# Mutational analysis of a minibinder against a sugar kinase N-terminal domain

The target is a four-carbon acid sugar kinase N-terminal domain-containing protein from Rhizobiaceae; the sequence used may represent a single domain of it. Its binding site consists of a β-strand near the N-terminus, the adjoining loops and the flanking helices.

Target sequence: MLLGAIADDFTGASDLANTLARGGMSTVQFVGTGRGKTDCEAGVVALKTRSAPVDDAVRQSLEAARWLIE

Starting minibinder (92 residues): QEELKNLSPFVLIIKKDSEGNTPLHVAILFNRVSKKRVKEFFDLFAEAIDEKDDEEIVNALLFRYDRETGEMTQIARAKSLDEILDAFLEAQ

Predicted starting complex, target first:
Amino acid sequence: MLLGAIADDFTGASDLANTLARGGMSTVQFVGTGRGKTDCEAGVVALKTRSAPVDDAVRQSLEAARWLIE
Amino acid sequence: QEELKNLSPFVLIIKKDSEGNTPLHVAILFNRVSKKRVKEFFDLFAEAIDEKDDEEIVNALLFRYDRETGEMTQIARAKSLDEILDAFLEAQ
């Protein structure tokens, strides 16, 4: 994986993943972080943080980032 | 020589600073990539978020991930994707 992104809802994750794929990146969308990762150039994690408190949304985004890194 | 598996990753968090109850958060993990590839990504990302959210101001935070400790250290803050891209390229 070269690049990663974390979106705060499923629609945003799908839009970003589609945009990256049109741009020529092999892109995989992940629903949360509890499953095994797949090889790709770009990984997009879909969270449900749009309605969460800001501090919690940031924390969940950083946890998802750590999951993408490992 | 290219050593992709040992790259220092970066994390980008974007928060909306415009009027709204809950800011959007998008974190982008960057491994060591060419300047061309990074610019392509930022162009596509800007297209995706601009059409989706109609935002005027982006509050972007760039973190470096320490592979040994698992800690993230904020290394830059910007109000546009162009500025945070410049910060990322300078950190490479």
């Amino acid at each position: 994986m070269l690049l990663g992104a974390i979106a705060d809802d499923f629609t945003g994750a799908s839009d970003l993943a589609n945009t990256l794929a049109r741009g020529g990146m092999s892109t995989v969308q992940f629903v949360g972080t509890g499953r095994g990762k797949t090889d790709c150039e770009a990984g997009v994690v879909a969270l449900k943080t749009r309605s969460a408190p800001v501090d919690d949304a940031v924390r969940q985004s950083l946890e998802a980032a750590r999951w993408l890194i490992e | 020589q290219e050593e992709l598996k040992n790259l220092s990753p970066f994390v980008l968090i974007i928060k909306k600073d415009s009027e709204g109850n809950t800011p959007l958060h998008v974190a982008i993990l960057f491994n060591r990539v060419s300047k061309k590839r990074v610019k392509e990504f930022f162009d596509l990302f800007a297209e995706a978020i601009d059409e989706k959210d109609d935002e005027e101001i982006v509050n972007a935070l760039l973190f470096r991930y320490d592979r040994e400790t698992g800690e993230m250290t904020q290394i830059a803050r910007a109000k546009s994707l162009d500025e945070i891209l410049d910060a990322f390229l300078e950190a490479q």

All structures and binding changes described here are computational predictions, not observations. Mutations are in the binder, and each variant is made from and compared with the baseline, the best design up to that point.

## 1. T22W

T22, in a binder loop, rests against target R50. With T22W, the binder is predicted to grip the target about as well as before. W22 contacts target V54 instead, and the strand pairing slips: binder V26 and I28 replace A27 and L29 as backbone partners of target I6 and G4. The gains and losses apparently cancel, and the baseline stands.

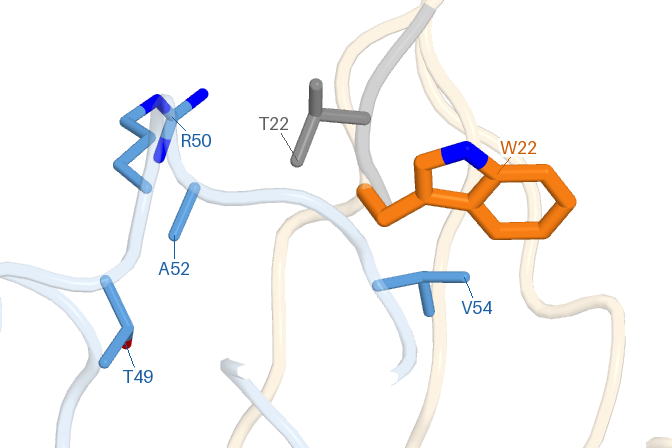
T22W near target T49, R50, A52 and V54, with the old side chain gray, the new one orange and target residues blue. Dashes in these pictures mark polar contacts in a single prediction; some don't hold up in repeat predictions, and the text doesn't count them.

## 2. L29F+M72F

L29, on binder strand 2, forms a backbone hydrogen bond with target G4 and contacts G4, L68 and I69. M72, on strand 4, contacts target L62 and R66. The pair leaves predicted affinity essentially as is. Both phenylalanines preserve these interactions and F29 also reaches target M1 and L3, while binder F41 loses L3. Both positions seem to tolerate an aromatic ring, but neither mutation is kept.

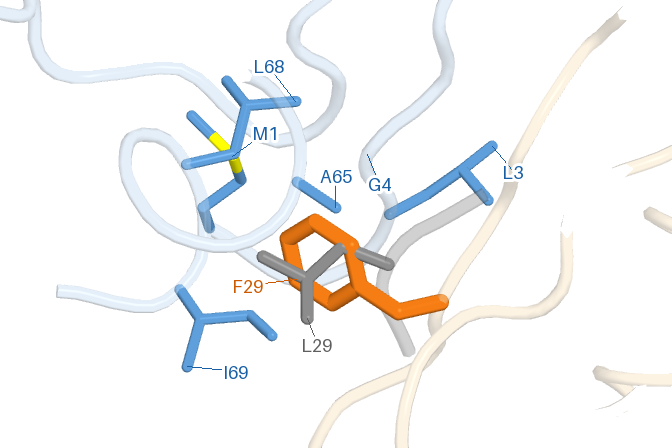
L29F with target M1, L3, G4, A65, L68 and I69.

## 3. I28L+L29D

I28 only grazes target G4 and A5, while L29 lies against G4, L68 and I69. Introducing I28L+L29D is expected to lower binding. The model cannot place this variant reliably. Burying aspartate among nonpolar residues is a plausible cause, although I28L may contribute.

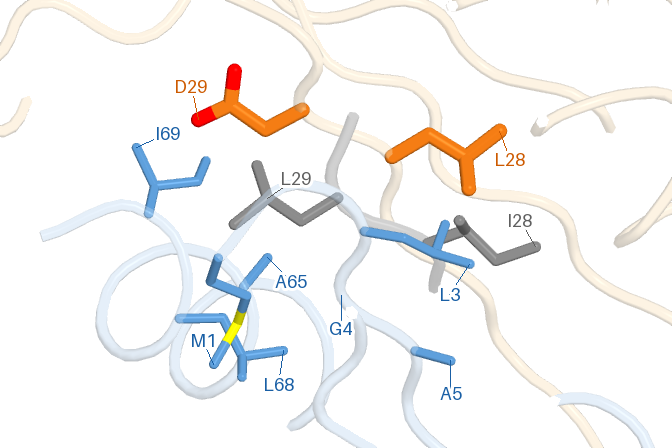
I28L+L29D with target M1, L3, G4, A5, A65, L68 and I69.

## 4. L29W+G70E

L29 is mutated together with G70, whose backbone on strand 4 hydrogen-bonds to target R66. This binder has a weaker predicted grip, and its position on the target is uncertain. Tryptophan may be too large for a space that accepts phenylalanine, or position 70 may not accommodate a side chain.

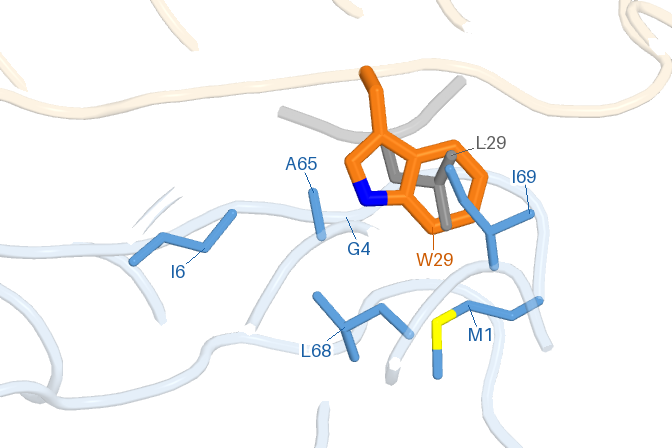
L29W with target M1, G4, I6, A65, L68 and I69.

## 5. L29A+L44I

Here the L29 mutation accompanies one at L44, which contacts target T19 and G23 from binder helix 2. The combination weakens computed affinity and yields no dependable model of the complex. Alanine probably leaves the space beside target L68 and I69 underfilled, while β-branched isoleucine may suit the helix less well.

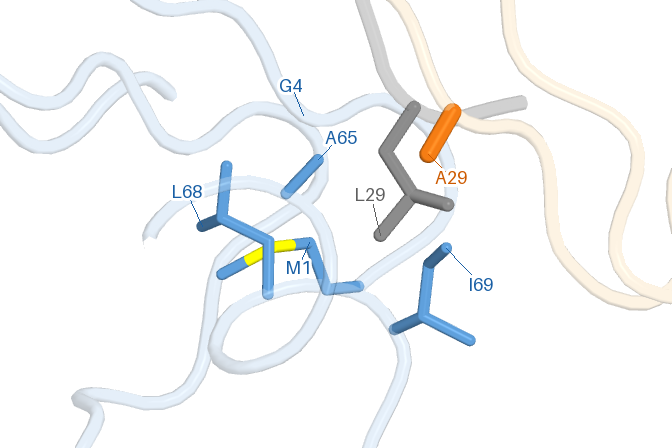
L29A with target M1, G4, A65, L68 and I69.

## 6. L29R+A48E

A48, also on helix 2, touches target T19, and L29 has the nonpolar neighbors described above. Introducing L29R+A48E lowers predicted binding, with no well-defined docking. Both mutations put charge at uncharged contacts, so either could be responsible.

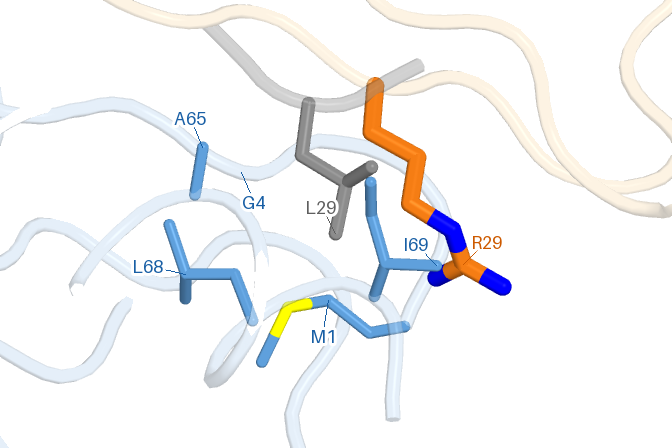
L29R with target M1, G4, A65, L68 and I69.

## 7. V11Y

V11, on binder strand 1, sits against target A65. With V11Y, the binder is modelled to hold the target less well, and its placement becomes unreliable. Tyrosine is probably too bulky for this close approach to the target helix.

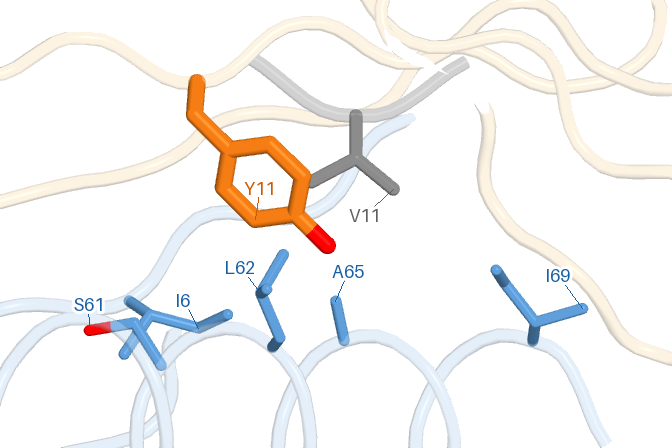
V11Y laid onto the baseline pose, with target I6, S61, L62, A65 and I69.

## 8. R37M

R37, on helix 2, makes only marginal contact with target M25. R37M weakens predicted affinity and leaves the binding mode unresolved. So faint a contact does not explain the loss.

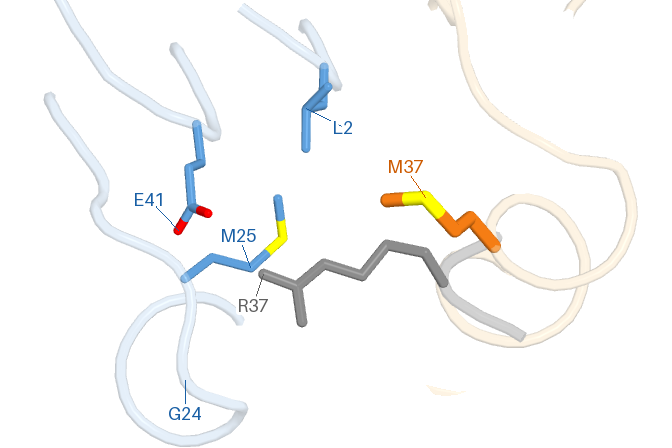
R37M with target L2, G24, M25 and E41.

## 9. G70V

G70, the backbone partner of target R66, is now mutated alone. Introducing valine is expected to reduce binding, and no trustworthy complex emerges. Together with variant 4, this suggests that the position needs glycine's small size or backbone flexibility.

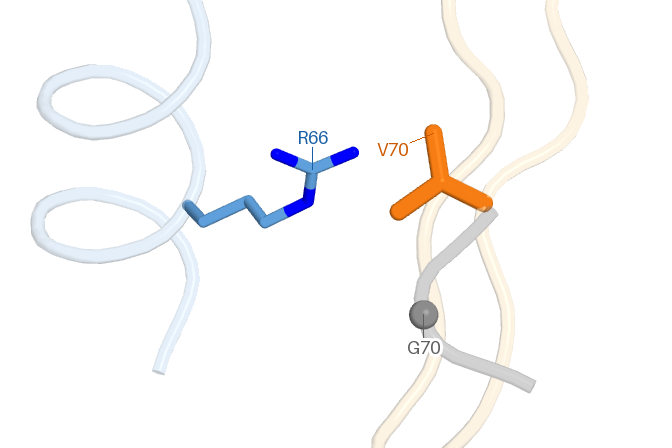
G70V laid onto the baseline pose, with target R66.

## 10. R67I

R67, in a binder loop, brushes target I69. With R67I, the predicted grip is about the same. I67 remains peripheral, but the binder shifts: A27 and L29 lose their backbone bonds to target I6 and G4, while S8, T22 and L24 gain interactions with target I69, V54 and D8, respectively. These changes appear to offset one another, and the starting design remains the baseline.

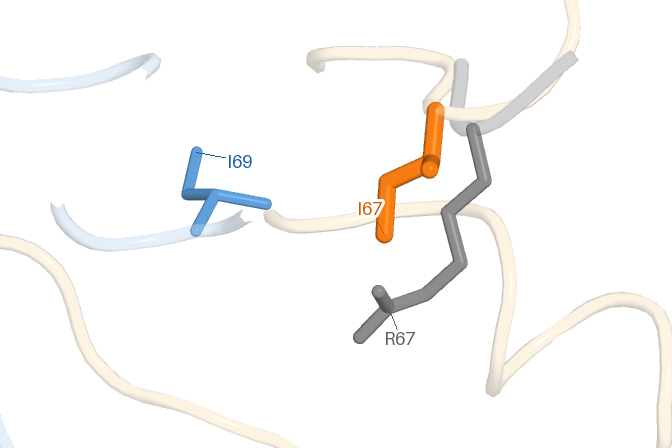
R67I beside target I69.

## 11. A27R

A27, on strand 2, touches target I6 and pairs with its backbone. A27R weakens computed affinity, and the model finds no convincing placement. A long, charged side chain probably fits poorly in this tight, nonpolar part of the interface.

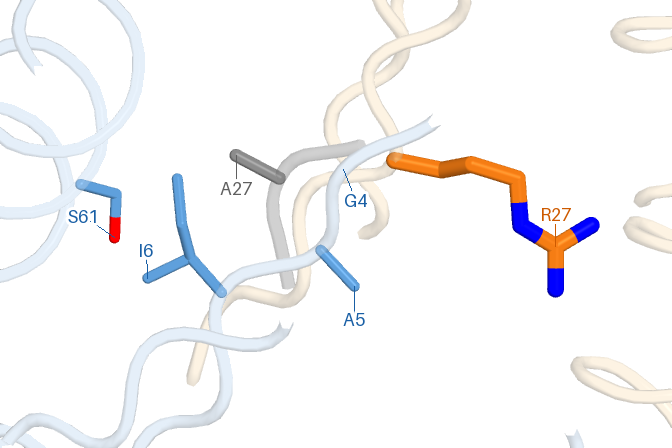
A27R laid onto the baseline pose, with target G4, A5, I6 and S61.

## 12. L24R

L24, on strand 2, lies just within reach of target D8. Introducing L24R raises predicted binding by a large margin. R24 lies against target D8 and R50 and forms salt bridges with D8 and D9. Attraction to this acidic pair, which leucine cannot provide, likely outweighs repulsion from R50.

Elsewhere, binder H25 gains a hydrogen bond to target T49, V11 reaches L62 and N31 reaches I69, while V33 and F45 lose target L2 and L16. L24R is carried forward as the new baseline.

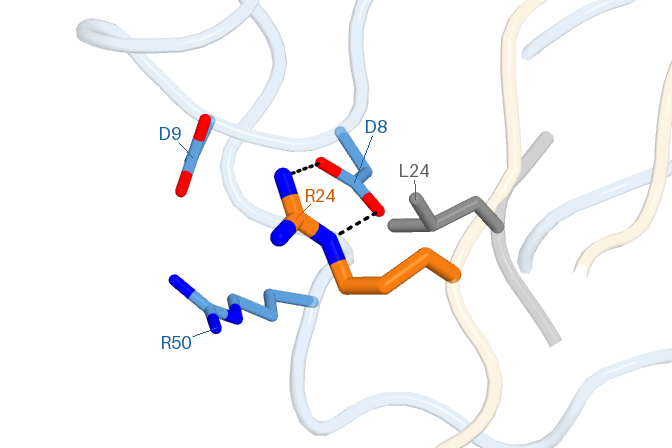
L24R with target D8, D9 and R50.

## 13. H25F+N31R

H25, on strand 2, contacts target D8 and A57 and hydrogen-bonds to D8 and T49. N31, in the loop after that strand, hydrogen-bonds to the backbone of target M1 and L2 and touches I69. With H25F+N31R, the predicted grip is far weaker.

F25 contacts only target A7, and R31 has no stable partner. The binder shifts, and its strand 1 loses target V54, V58 and L62. New contacts, including a salt bridge from binder R37 to target E41, evidently do not compensate. Losing hydrogen bonds at both ends of strand 2 is the likely cause, though the two mutations cannot be separated.

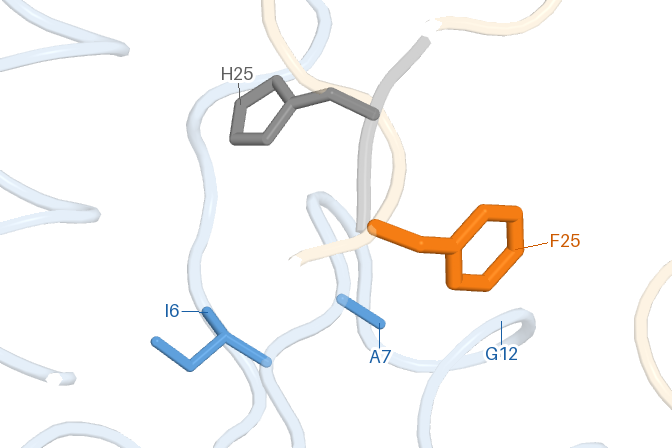
H25F with target I6, A7 and G12, the old binder being laid onto the new pose.

## 14. V26D+Y65Q

V26, on strand 2, contacts target L16, and Y65, on strand 3, contacts target R66 and I69. The pair improves predicted affinity. D26 gives up L16 and sits near the like-charged target D8, while Q65 retains only I69, so the local contacts do not explain the gain.

It may instead come from neighboring adjustments. Binder H25 now pairs backbone to backbone with target D8, I28 contacts L3 and F45 regains L16, although the H25 bond to T49 and the N31 contact with I69 disappear. Neither mutation can be credited alone, and both join L24R in the baseline.

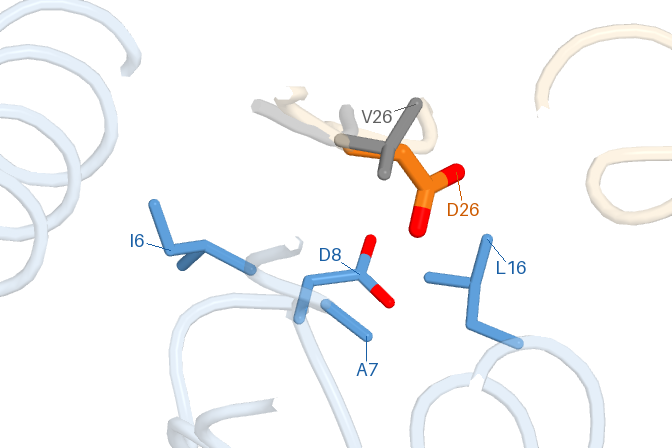
V26D with target I6, A7, D8 and L16.

## 15. F63L

F63, on strand 3, covers target V58 and L62. Introducing F63L sharply lowers computed binding. L63 scarcely reaches L62, and strand 1 rearranges: binder P9 and V11 lose target I69, L62 and A65, while F10 and L12 take up L62 and V58. The larger ring probably both fills this hydrophobic patch and supports the neighboring strand. The mutation is not kept.

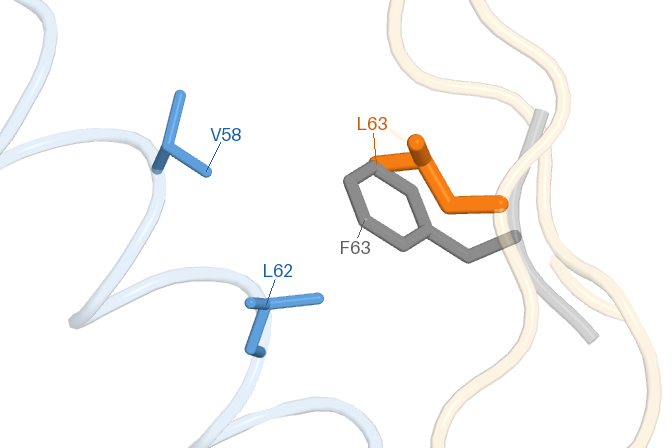
F63L with target V58 and L62.

## 16. F30E+N31S

F30, on strand 2, contacts target L3, and N31 hydrogen-bonds to the backbone of M1 and L2. With F30E+N31S, the binder is predicted to grip far less well, and its placement is uncertain. Glutamate is a poor partner for leucine, and serine may be too short to replace asparagine's bond to M1; either could account for the loss.

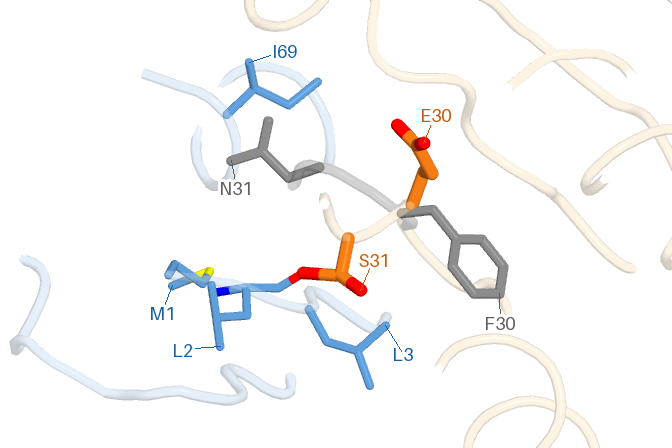
F30E+N31S with target M1, L2, L3 and I69.

## Final design and interface requirements

The best design is variant 14, carrying L24R+V26D+Y65Q. It is predicted to bind far better than the starting design, with a confidently modelled interface.

Final sequence: QEELKNLSPFVLIIKKDSEGNTPRHDAILFNRVSKKRVKEFFDLFAEAIDEKDDEEIVNALLFRQDRETGEMTQIARAKSLDEILDAFLEAQ

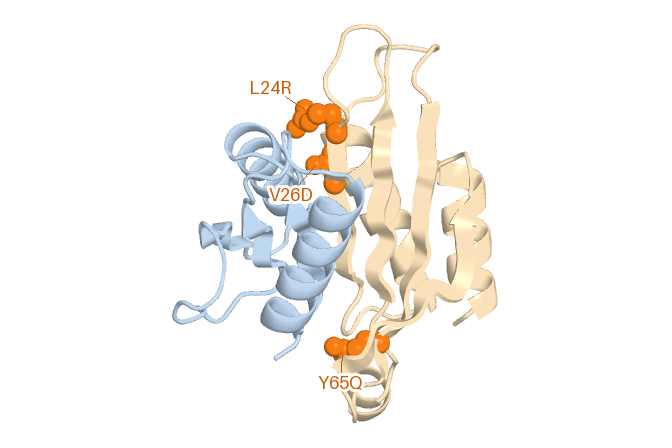
The final complex, with the target pale blue, the binder pale orange and side chains that differ from the start as orange spheres.

The predictions favor a binder that extends the target's β-strand, pairing binder H25, A27, L29 and N31 with the backbone of target D8, I6, G4 and L2. Arginine at binder position 24, facing target D8 and D9, gives the clearest gain. D26 and Q65 are supported only as a pair.

Nonpolar side chains carry most of the remaining interface. Binder V11, I13, F63 and M72 cover the target helix around L62, F30 and F41 meet L3, and L44, F45 and A48 cover L16 and T19. The models favor small residues at binder positions 11 and 27, leucine or phenylalanine at 29, phenylalanine at 63 and glycine at 70. They also support retaining R37 and, on evidence from double mutants, H25, F30 and N31. The changes to avoid are added bulk at close contacts, charge against nonpolar patches and smaller side chains where hydrophobic surface needs covering.